The target is acidic leucine-rich nuclear phosphoprotein 32 family member A (ANP32A) from Endopterygota, the insects with complete metamorphosis. The sequence used may cover only part of the protein.

Target sequence: MEKRIALELRGRNPSQIKELNLDNCRSTTIVGLTDEYINLEILSLNNAGLTTLKGFPTLPKLRKLELSDNRISNGLNFLNGCKKLTHLNLSGNKIAKLETLKPLEEFENLKNLDLFNNEVTNIEDYRNKVFALHPSLKYLDGFDKEDGEAEDSSGEDEDEMNGNNDSEEGIYRIF

The starting binder is a 72-residue minibinder with three helices: SSGPLTEEEREELRRRIEEVARELREEGMPDYAEQVREAMLKILEKGGPGAKEILEYKIRYVERLLRKARAQ

A model of the two together, with the target as the first chain:
Amino acid sequence: MEKRIALELRGRNPSQIKELNLDNCRSTTIVGLTDEYINLEILSLNNAGLTTLKGFPTLPKLRKLELSDNRISNGLNFLNGCKKLTHLNLSGNKIAKLETLKPLEEFENLKNLDLFNNEVTNIEDYRNKVFALHPSLKYLDGFDKEDGEAEDSSGEDEDEMNGNNDSEEGIYRIF
Amino acid sequence: SSGPLTEEEREELRRRIEEVARELREEGMPDYAEQVREAMLKILEKGGPGAKEILEYKIRYVERLLRKARAQ
């Protein structure tokens, strides 16, 4: 992770970075990612082999976090320093229980959650139970409470396009 | 339905699972296609309460991905 961060920085200061793509960096733990990234808005850590989020920094401007295709089964409380989070992609992880999602209650701004390919999606009445635990959530796995698709012409599409990563493209390449 | 799968429902869901997997392969995602296909077929074989709803949700998720991929 540390070596990949240095490559992505290209000699820039951590405080200058608004987006950081660490996809496929191969690390079981958070290493080299610190509180110095005070302006980071979009972080991608897809397919890194993460088993724990312990040591995840406080990122006060982080809005979009991609953690797809890791080995995360718990410890979502380690994200508590990222209060402005609006989009969280946890697809392709090892989350098996609704209780594991309880720390996400602290994210008042969380509107988009993706849990596709986690065991928790196999429980009875999964969607209603997740929406009940997270009443501020607008979209779960790309659909709202009434199974309507996320609007692609909304201002949210523009916000998502501010990142260099499209979640759909990330999914397509990681398998 | 929330009950156990009927034979007709099982066969229809199997066809839909194989179709979305085929379409994912056509879009250049053979590894993702196999991962998704295996996961859905395990649910289908187990059956049990709510299996239809779970499978329909998962198929809709993949169909959404395919629509977005094809739209550019």

The site on the target is largely loops, mixing acidic residues (D114, D141, D147, E149) with hydrophobic ones (F116, F143, I171, F175) and polar ones (N117, T121, N122). The binder meets it mainly through helix 3.

All structures and outcomes here come from computation, with no experiment behind them. Each design adds substitutions to the reference, the best binder so far, beginning with the starting sequence.

## Design 1

With E9→D in helix 1 and Q35→R in helix 2, computed binding goes down sharply. The binder's E9 has no stable contact with the target, and Q35 only grazes the target's N117. The variant cannot be placed reliably, so the contacts offer no explanation.

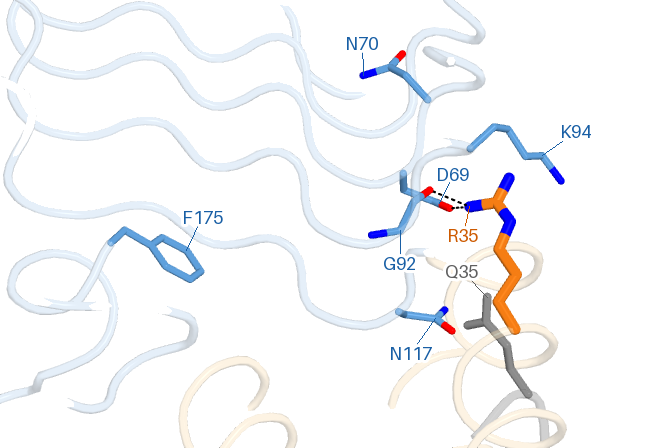
Q35→R near target residues D69, N117 and F175, with the old side chain gray, the new one orange and the target blue. Only one of the repeated predictions is pictured each time, with dashes for its possible hydrogen bonds; only those that persist from model to model count as bonds in the text.

## Design 2

Y32→L in helix 2, with L65→M and A69→L in helix 3, leaves predicted binding about level. L32 keeps the target's F175 but trades I171 for Y172, M65 moves from I171 to I174, and L69 picks up I171. The binder repositions, and its Y57 loses the target's R127. Hydrophobic contacts seem to be exchanged for no net gain, and the reference stays.

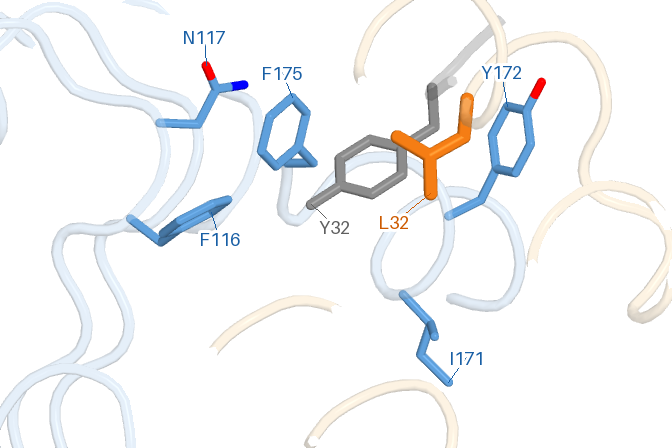
Y32→L beside the target's I171, Y172 and F175.

## Design 3

The pair R60→K and A69→P, both in helix 3, is predicted to bind worse. The binder's R60 lies against the target's F143 and holds D147 by a salt bridge and a backbone hydrogen bond, while A69 has no regular partner. The variant's placement is uncertain. Lysine offers fewer hydrogen bonds and proline disrupts helices, so either could contribute.

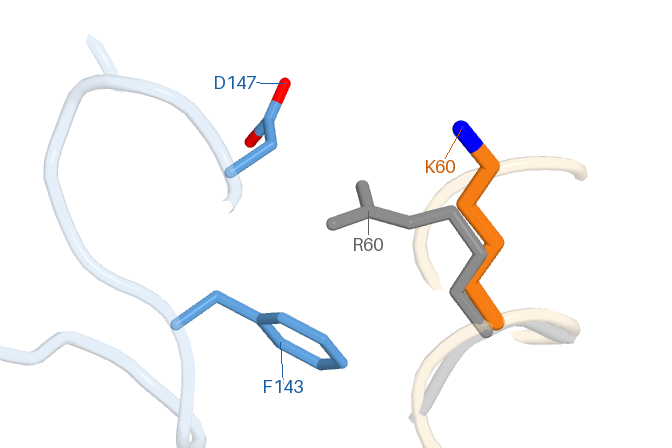
R60→K overlaid on the reference pose, by the target's F143 and D147.

## Design 4

Combining R60→E and K68→A in helix 3 makes predicted binding much weaker. No dependable complex emerges. The binder's K68 has no consistent contact in this reference, whereas glutamate at 60 would swap the salt bridge to the target's D147 for repulsion, making it the likelier cause.

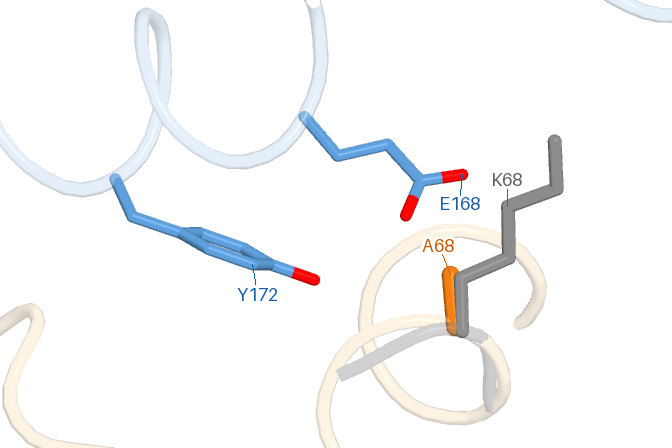
K68→A overlaid on the reference pose, near the target's E168 and Y172.

## Design 5

Carrying Q35→E, R60→K and L65→A, this design outperforms the reference in silico. On helix 2, E35 turns a glancing contact with the target's N117 into a hydrogen bond, plausibly because a carboxylate is a good acceptor for the asparagine amide. K60 keeps the target's F143 but loses D147, and the small A65 only brushes I171 and I174. The binder resettles, with Y32 leaving the target's I171.

The hydrogen bond is the visible gain, though no substitution is tested alone. All three carry forward into the new reference.

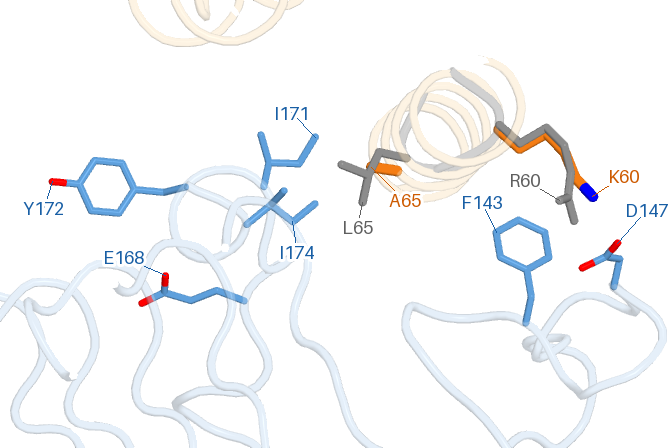
R60→K and L65→A with the target's F143, D147, I171 and I174.

## Design 6

After E35→R, R64→K and A65→V, computed binding falls steeply. The variant has no trustworthy placement. Arginine at 35 cannot accept a hydrogen bond from the target's N117 as glutamate can. On helix 3, the binder's R64 rests against the target's G142 and F143 and forms a salt bridge with E149, a fit that the shorter lysine may not reproduce. What valine does in place of the lightly engaged A65 cannot be seen.

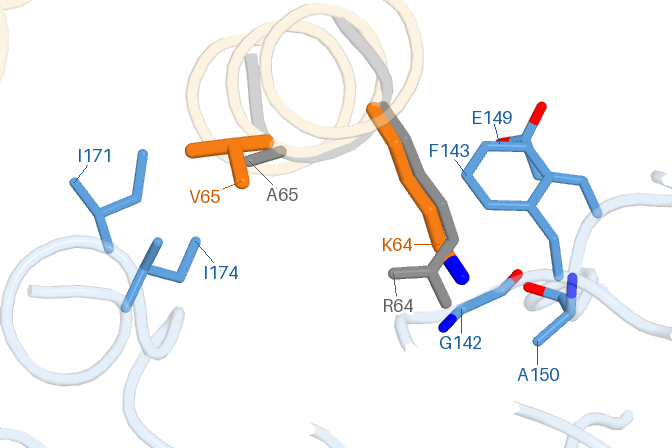
R64→K and A65→V overlaid on the reference pose, near the target's F143, E149, I171 and I174.

## Design 7

Y57→H and A65→V, both in helix 3, make predicted binding much stronger. The binder's Y57 sits against the target's Y126 and D141, hydrogen bonding to the latter. H57 instead leans on R127 and hydrogen bonds to D147, which its compact polar ring may be well placed to reach. V65 firms up alanine's faint touch into nonpolar packing against the target's I174.

In this complex, the binder's K60 also forms a salt bridge with the target's D147. The two substitutions share the credit, and both enter the new reference.

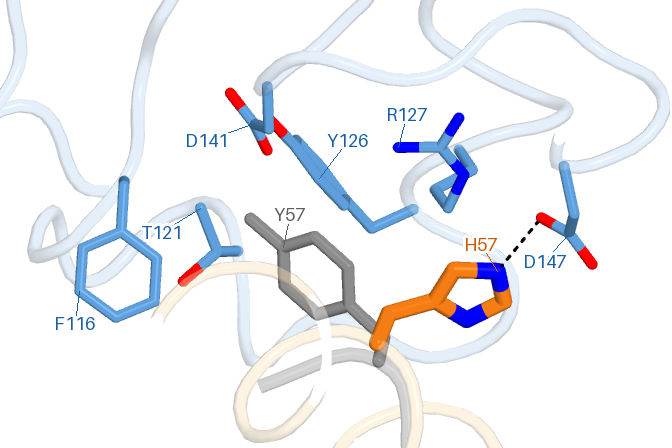
Y57→H among the target's Y126, R127, D141 and D147.

## Design 8

With E35→R and R64→K, the binder underperforms badly in silico. The substitutions replace the side chains that bond to the target's N117 and E149, and the resulting complex is too uncertain to read. This pair also appears in design 6, so it is harmful on both backgrounds, though the share of each member is unknown.

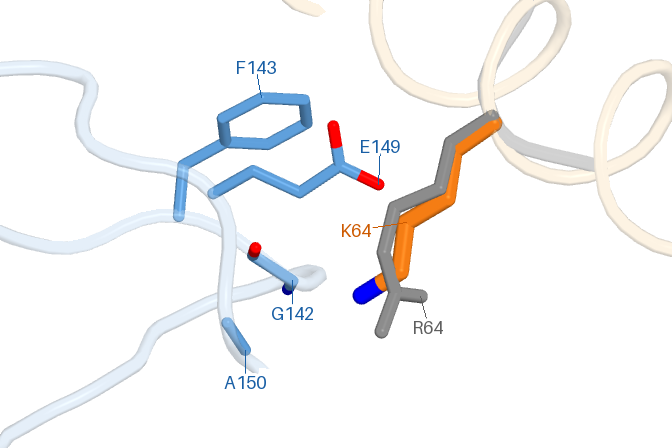
R64→K overlaid on the reference pose, beside the target's G142, F143 and E149.

## Design 9

E11→R in helix 1, together with E35→R and K60→R, is predicted to bind far worse. Binder position 11 stays clear of the interface, and R60 preserves lysine's links to the target's F143 and D147. R35 abandons the target's N117 for a salt bridge with D69, and the binder changes position.

Every design so far with arginine at 35 fares much worse, which suggests that it suits this site poorly even when it finds an acidic partner.

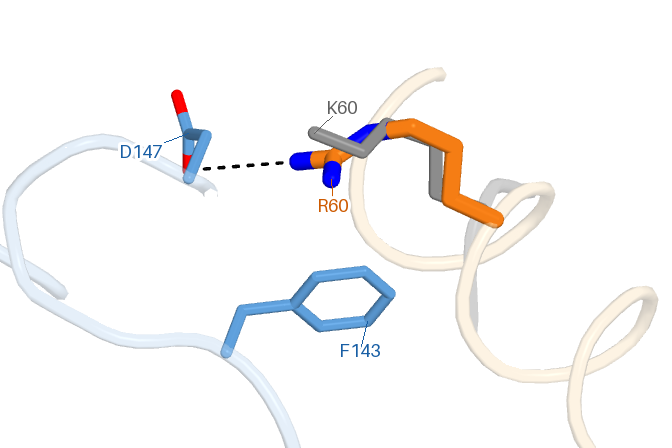
K60→R next to the target's F143 and D147.

## Design 10

Shortening two helix 3 side chains, I54→V and K58→S, sends computed binding far down. The binder's I54 nestles against the target's N122, while K58 lies along F116 and hydrogen bonds to T121 and N122. V54 merely skims T121 and N122, and S58 skims F116 with the hydrogen bonds gone. The binder moves as well. Reach seems to matter here.

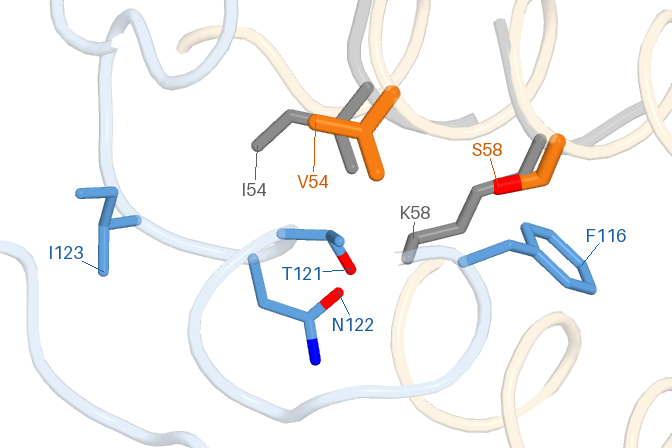
K58→S and I54→V facing the target's F116, T121 and N122.

## Design 11

Predicted binding is far weaker with E35→R, K60→R and R64→K. This is design 8 plus arginine at 60, and again no reliable pose is found. Although arginine there can pair with the target's D147, it does not make up for the changes opposite N117 and E149.

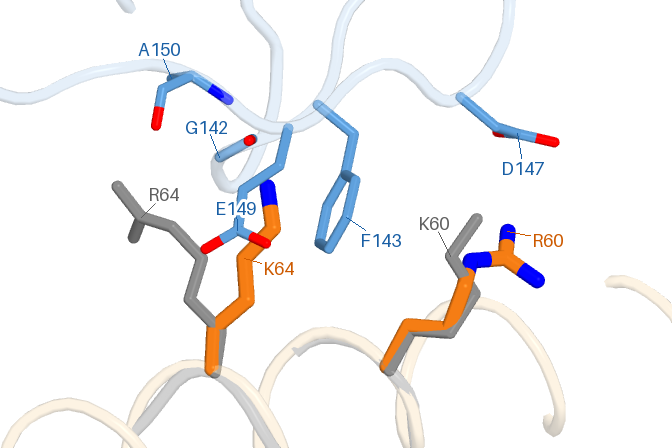
R64→K and K60→R overlaid on the reference pose, by the target's F143, D147 and E149.

## Design 12

The set E35→D, H57→W and R64→A underperforms by a wide margin in silico. D35 keeps the charge but is shorter, and it loses the hydrogen bond to the target's N117. W57 spreads over the target's R127, F143 and D147 without histidine's hydrogen bond. A64 gives up F143 and the E149 salt bridge. The binder sits differently, and the added aromatic surface apparently cannot replace the lost polar bonds.

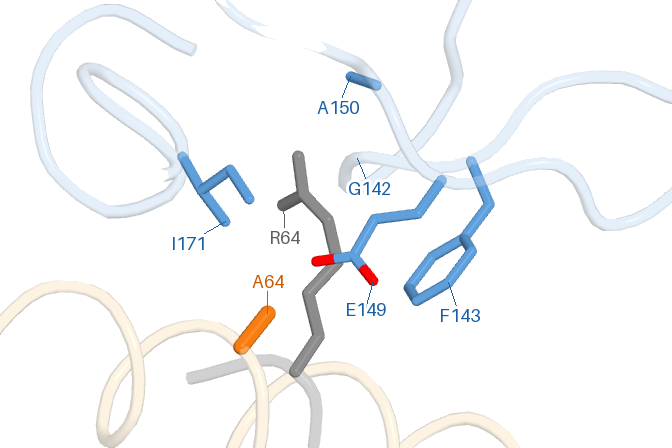
R64→A opposite the target's G142, F143 and E149.

## Design 13

P49→N, in the loop before helix 3, and K60→Y lower computed binding greatly. The binder's P49 is only in passing contact with the target's E124. The variant's pose is unresolved, but tyrosine cannot keep lysine's salt bridge to the target's D147, and losing proline may loosen the loop.

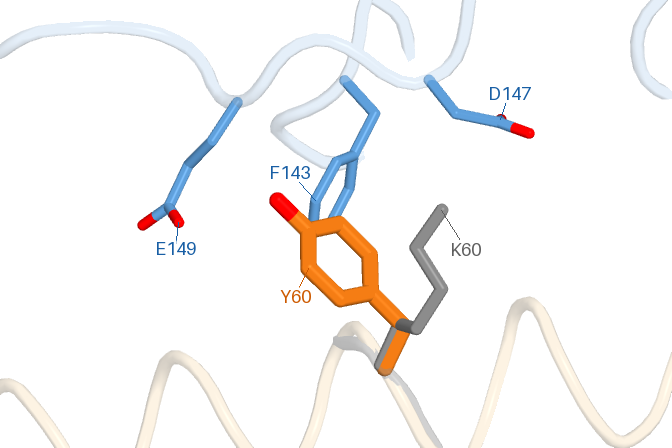
K60→Y overlaid on the reference pose, near the target's F143, D147 and E149.

## Design 14

With M29→F, Y32→F and K58→I, the design is predicted to bind much worse. The binder's M29, in the loop before helix 2, touches the target's F175, and Y32 touches both F116 and F175. No convincing complex forms. Isoleucine at 58, like serine earlier, lacks the long amine-tipped chain that bonds to the target's T121 and N122, which may be part of the cause.

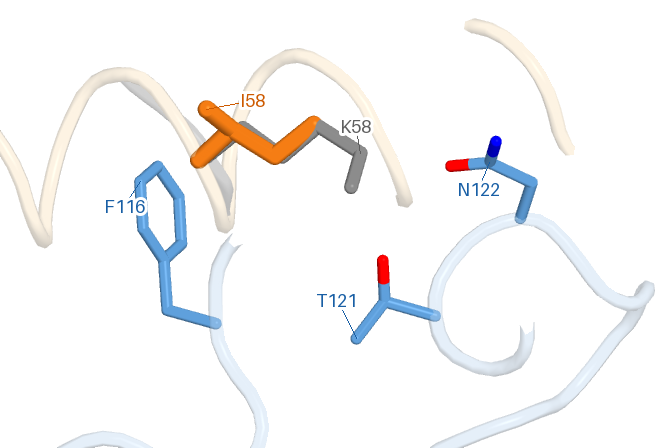
K58→I overlaid on the reference pose, with the target's F116, T121 and N122.

## Design 15

M29→Y, K60→Y and V65→I together weaken predicted binding severely. The variant's contacts cannot be established. Tyrosine at 60 again removes the charge facing the target's D147, while bulkier side chains at 29 and 65 must fit against its F175 and I174. Both aromatic replacements for the flexible M29 occur in much weaker designs, though never alone.

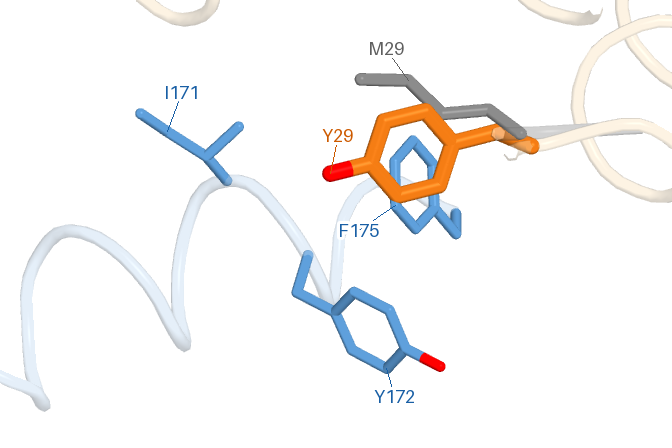
M29→Y overlaid on the reference pose, beside the target's I171, Y172 and F175.

## Design 16

Computed binding drops a long way with E27→A, H57→I and K60→R. Binder position 27, in helix 1, has no lasting contact either way. I57 still meets the target's R127 but cannot hydrogen bond to D147. R60 keeps F143 and exchanges the D147 salt bridge for a bond to that residue's backbone, as the binder shifts. A looser hold on the target's D147 is a plausible explanation.

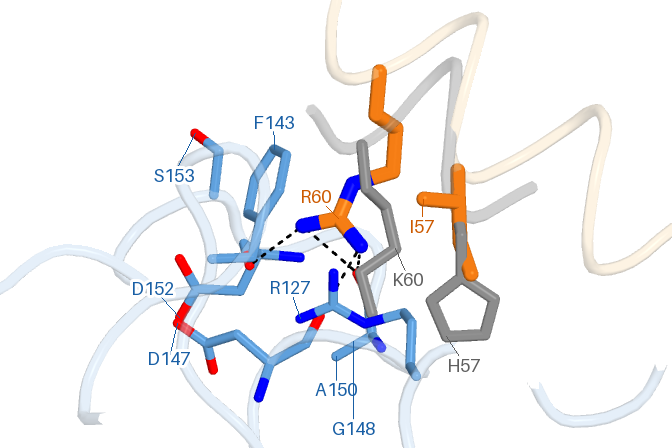
K60→R and H57→I around the target's R127, F143 and D147.

## Design 17

I54→F and K68→R, both on helix 3, give far weaker predicted binding. In the reference, the binder's I54 meets the target's N122, and K68 now forms a salt bridge with D152. The variant cannot be positioned with confidence. Arginine retains the charge, so crowding by phenylalanine is a reasonable but unconfirmed suspect.

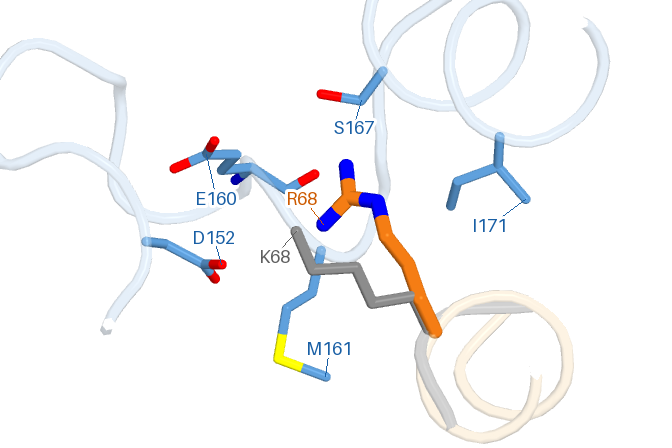
K68→R overlaid on the reference pose, near the target's D152, S167 and I171.

## Design 18

With E27→L, Y61→D and Q72→Y, the design strongly underperforms in silico. The binder's E27 has no stable partner, and the terminal Q72 hardly reaches the target's G163. Y61, in mid-helix 3, lies against the target's D114, F116 and D141 and hydrogen bonds to D114. No credible pose results, probably because aspartate removes the ring and puts negative charge among acids.

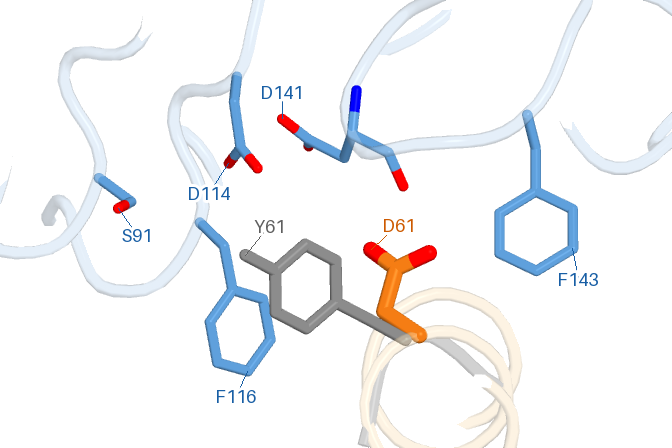
Y61→D overlaid on the reference pose, among the target's D114, F116 and D141.

## What the target wants

Design 7 is the best overall. It differs from the start by Q35→E, Y57→H, R60→K and L65→V, and it is predicted to bind far better, with a confidently modelled interface.

Final sequence: SSGPLTEEEREELRRRIEEVARELREEGMPDYAEEVREAMLKILEKGGPGAKEILEHKIKYVERVLRKARAQ

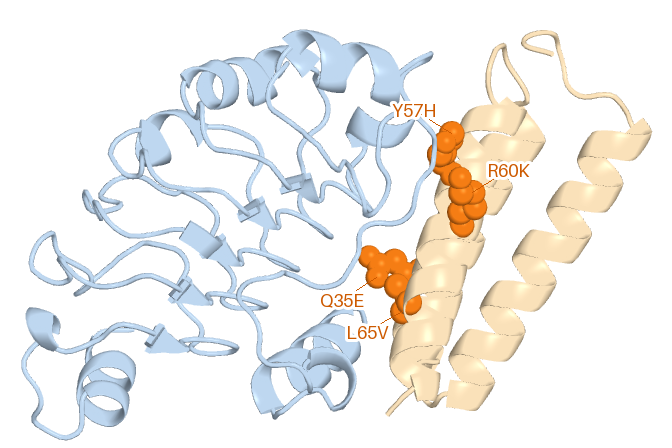
The final complex, with the target pale blue, the binder pale orange and the side chains that differ from the start as orange spheres.

Since substitutions always come in groups, single-position preferences are inferences. The predictions favor a helix 3 that presents positive charges to the target's acidic loop: the binder's K60 to D147, R64 and R67 to E149, and K68 to D152. They also favor well-matched hydrogen bonding, from the binder's H57 to D147, K58 to T121 and N122, Y61 to D114, and E35 on helix 2 to N117.

Nonpolar packing completes the modelled interface. The binder's Y32, V36, Y61 and V62 gather around the target's F116, with M29 and Y32 against F175. Medium-sized aliphatic side chains appear to suit position 54, by the target's N122, and position 65, by its I174.

The predictions argue against arginine at binder position 35, acids at 60 or 61, tyrosine at 60, and shorter side chains at 58 or 64. They also disfavor replacements for H57 that add hydrophobic surface at the cost of its hydrogen bond to the target's D147.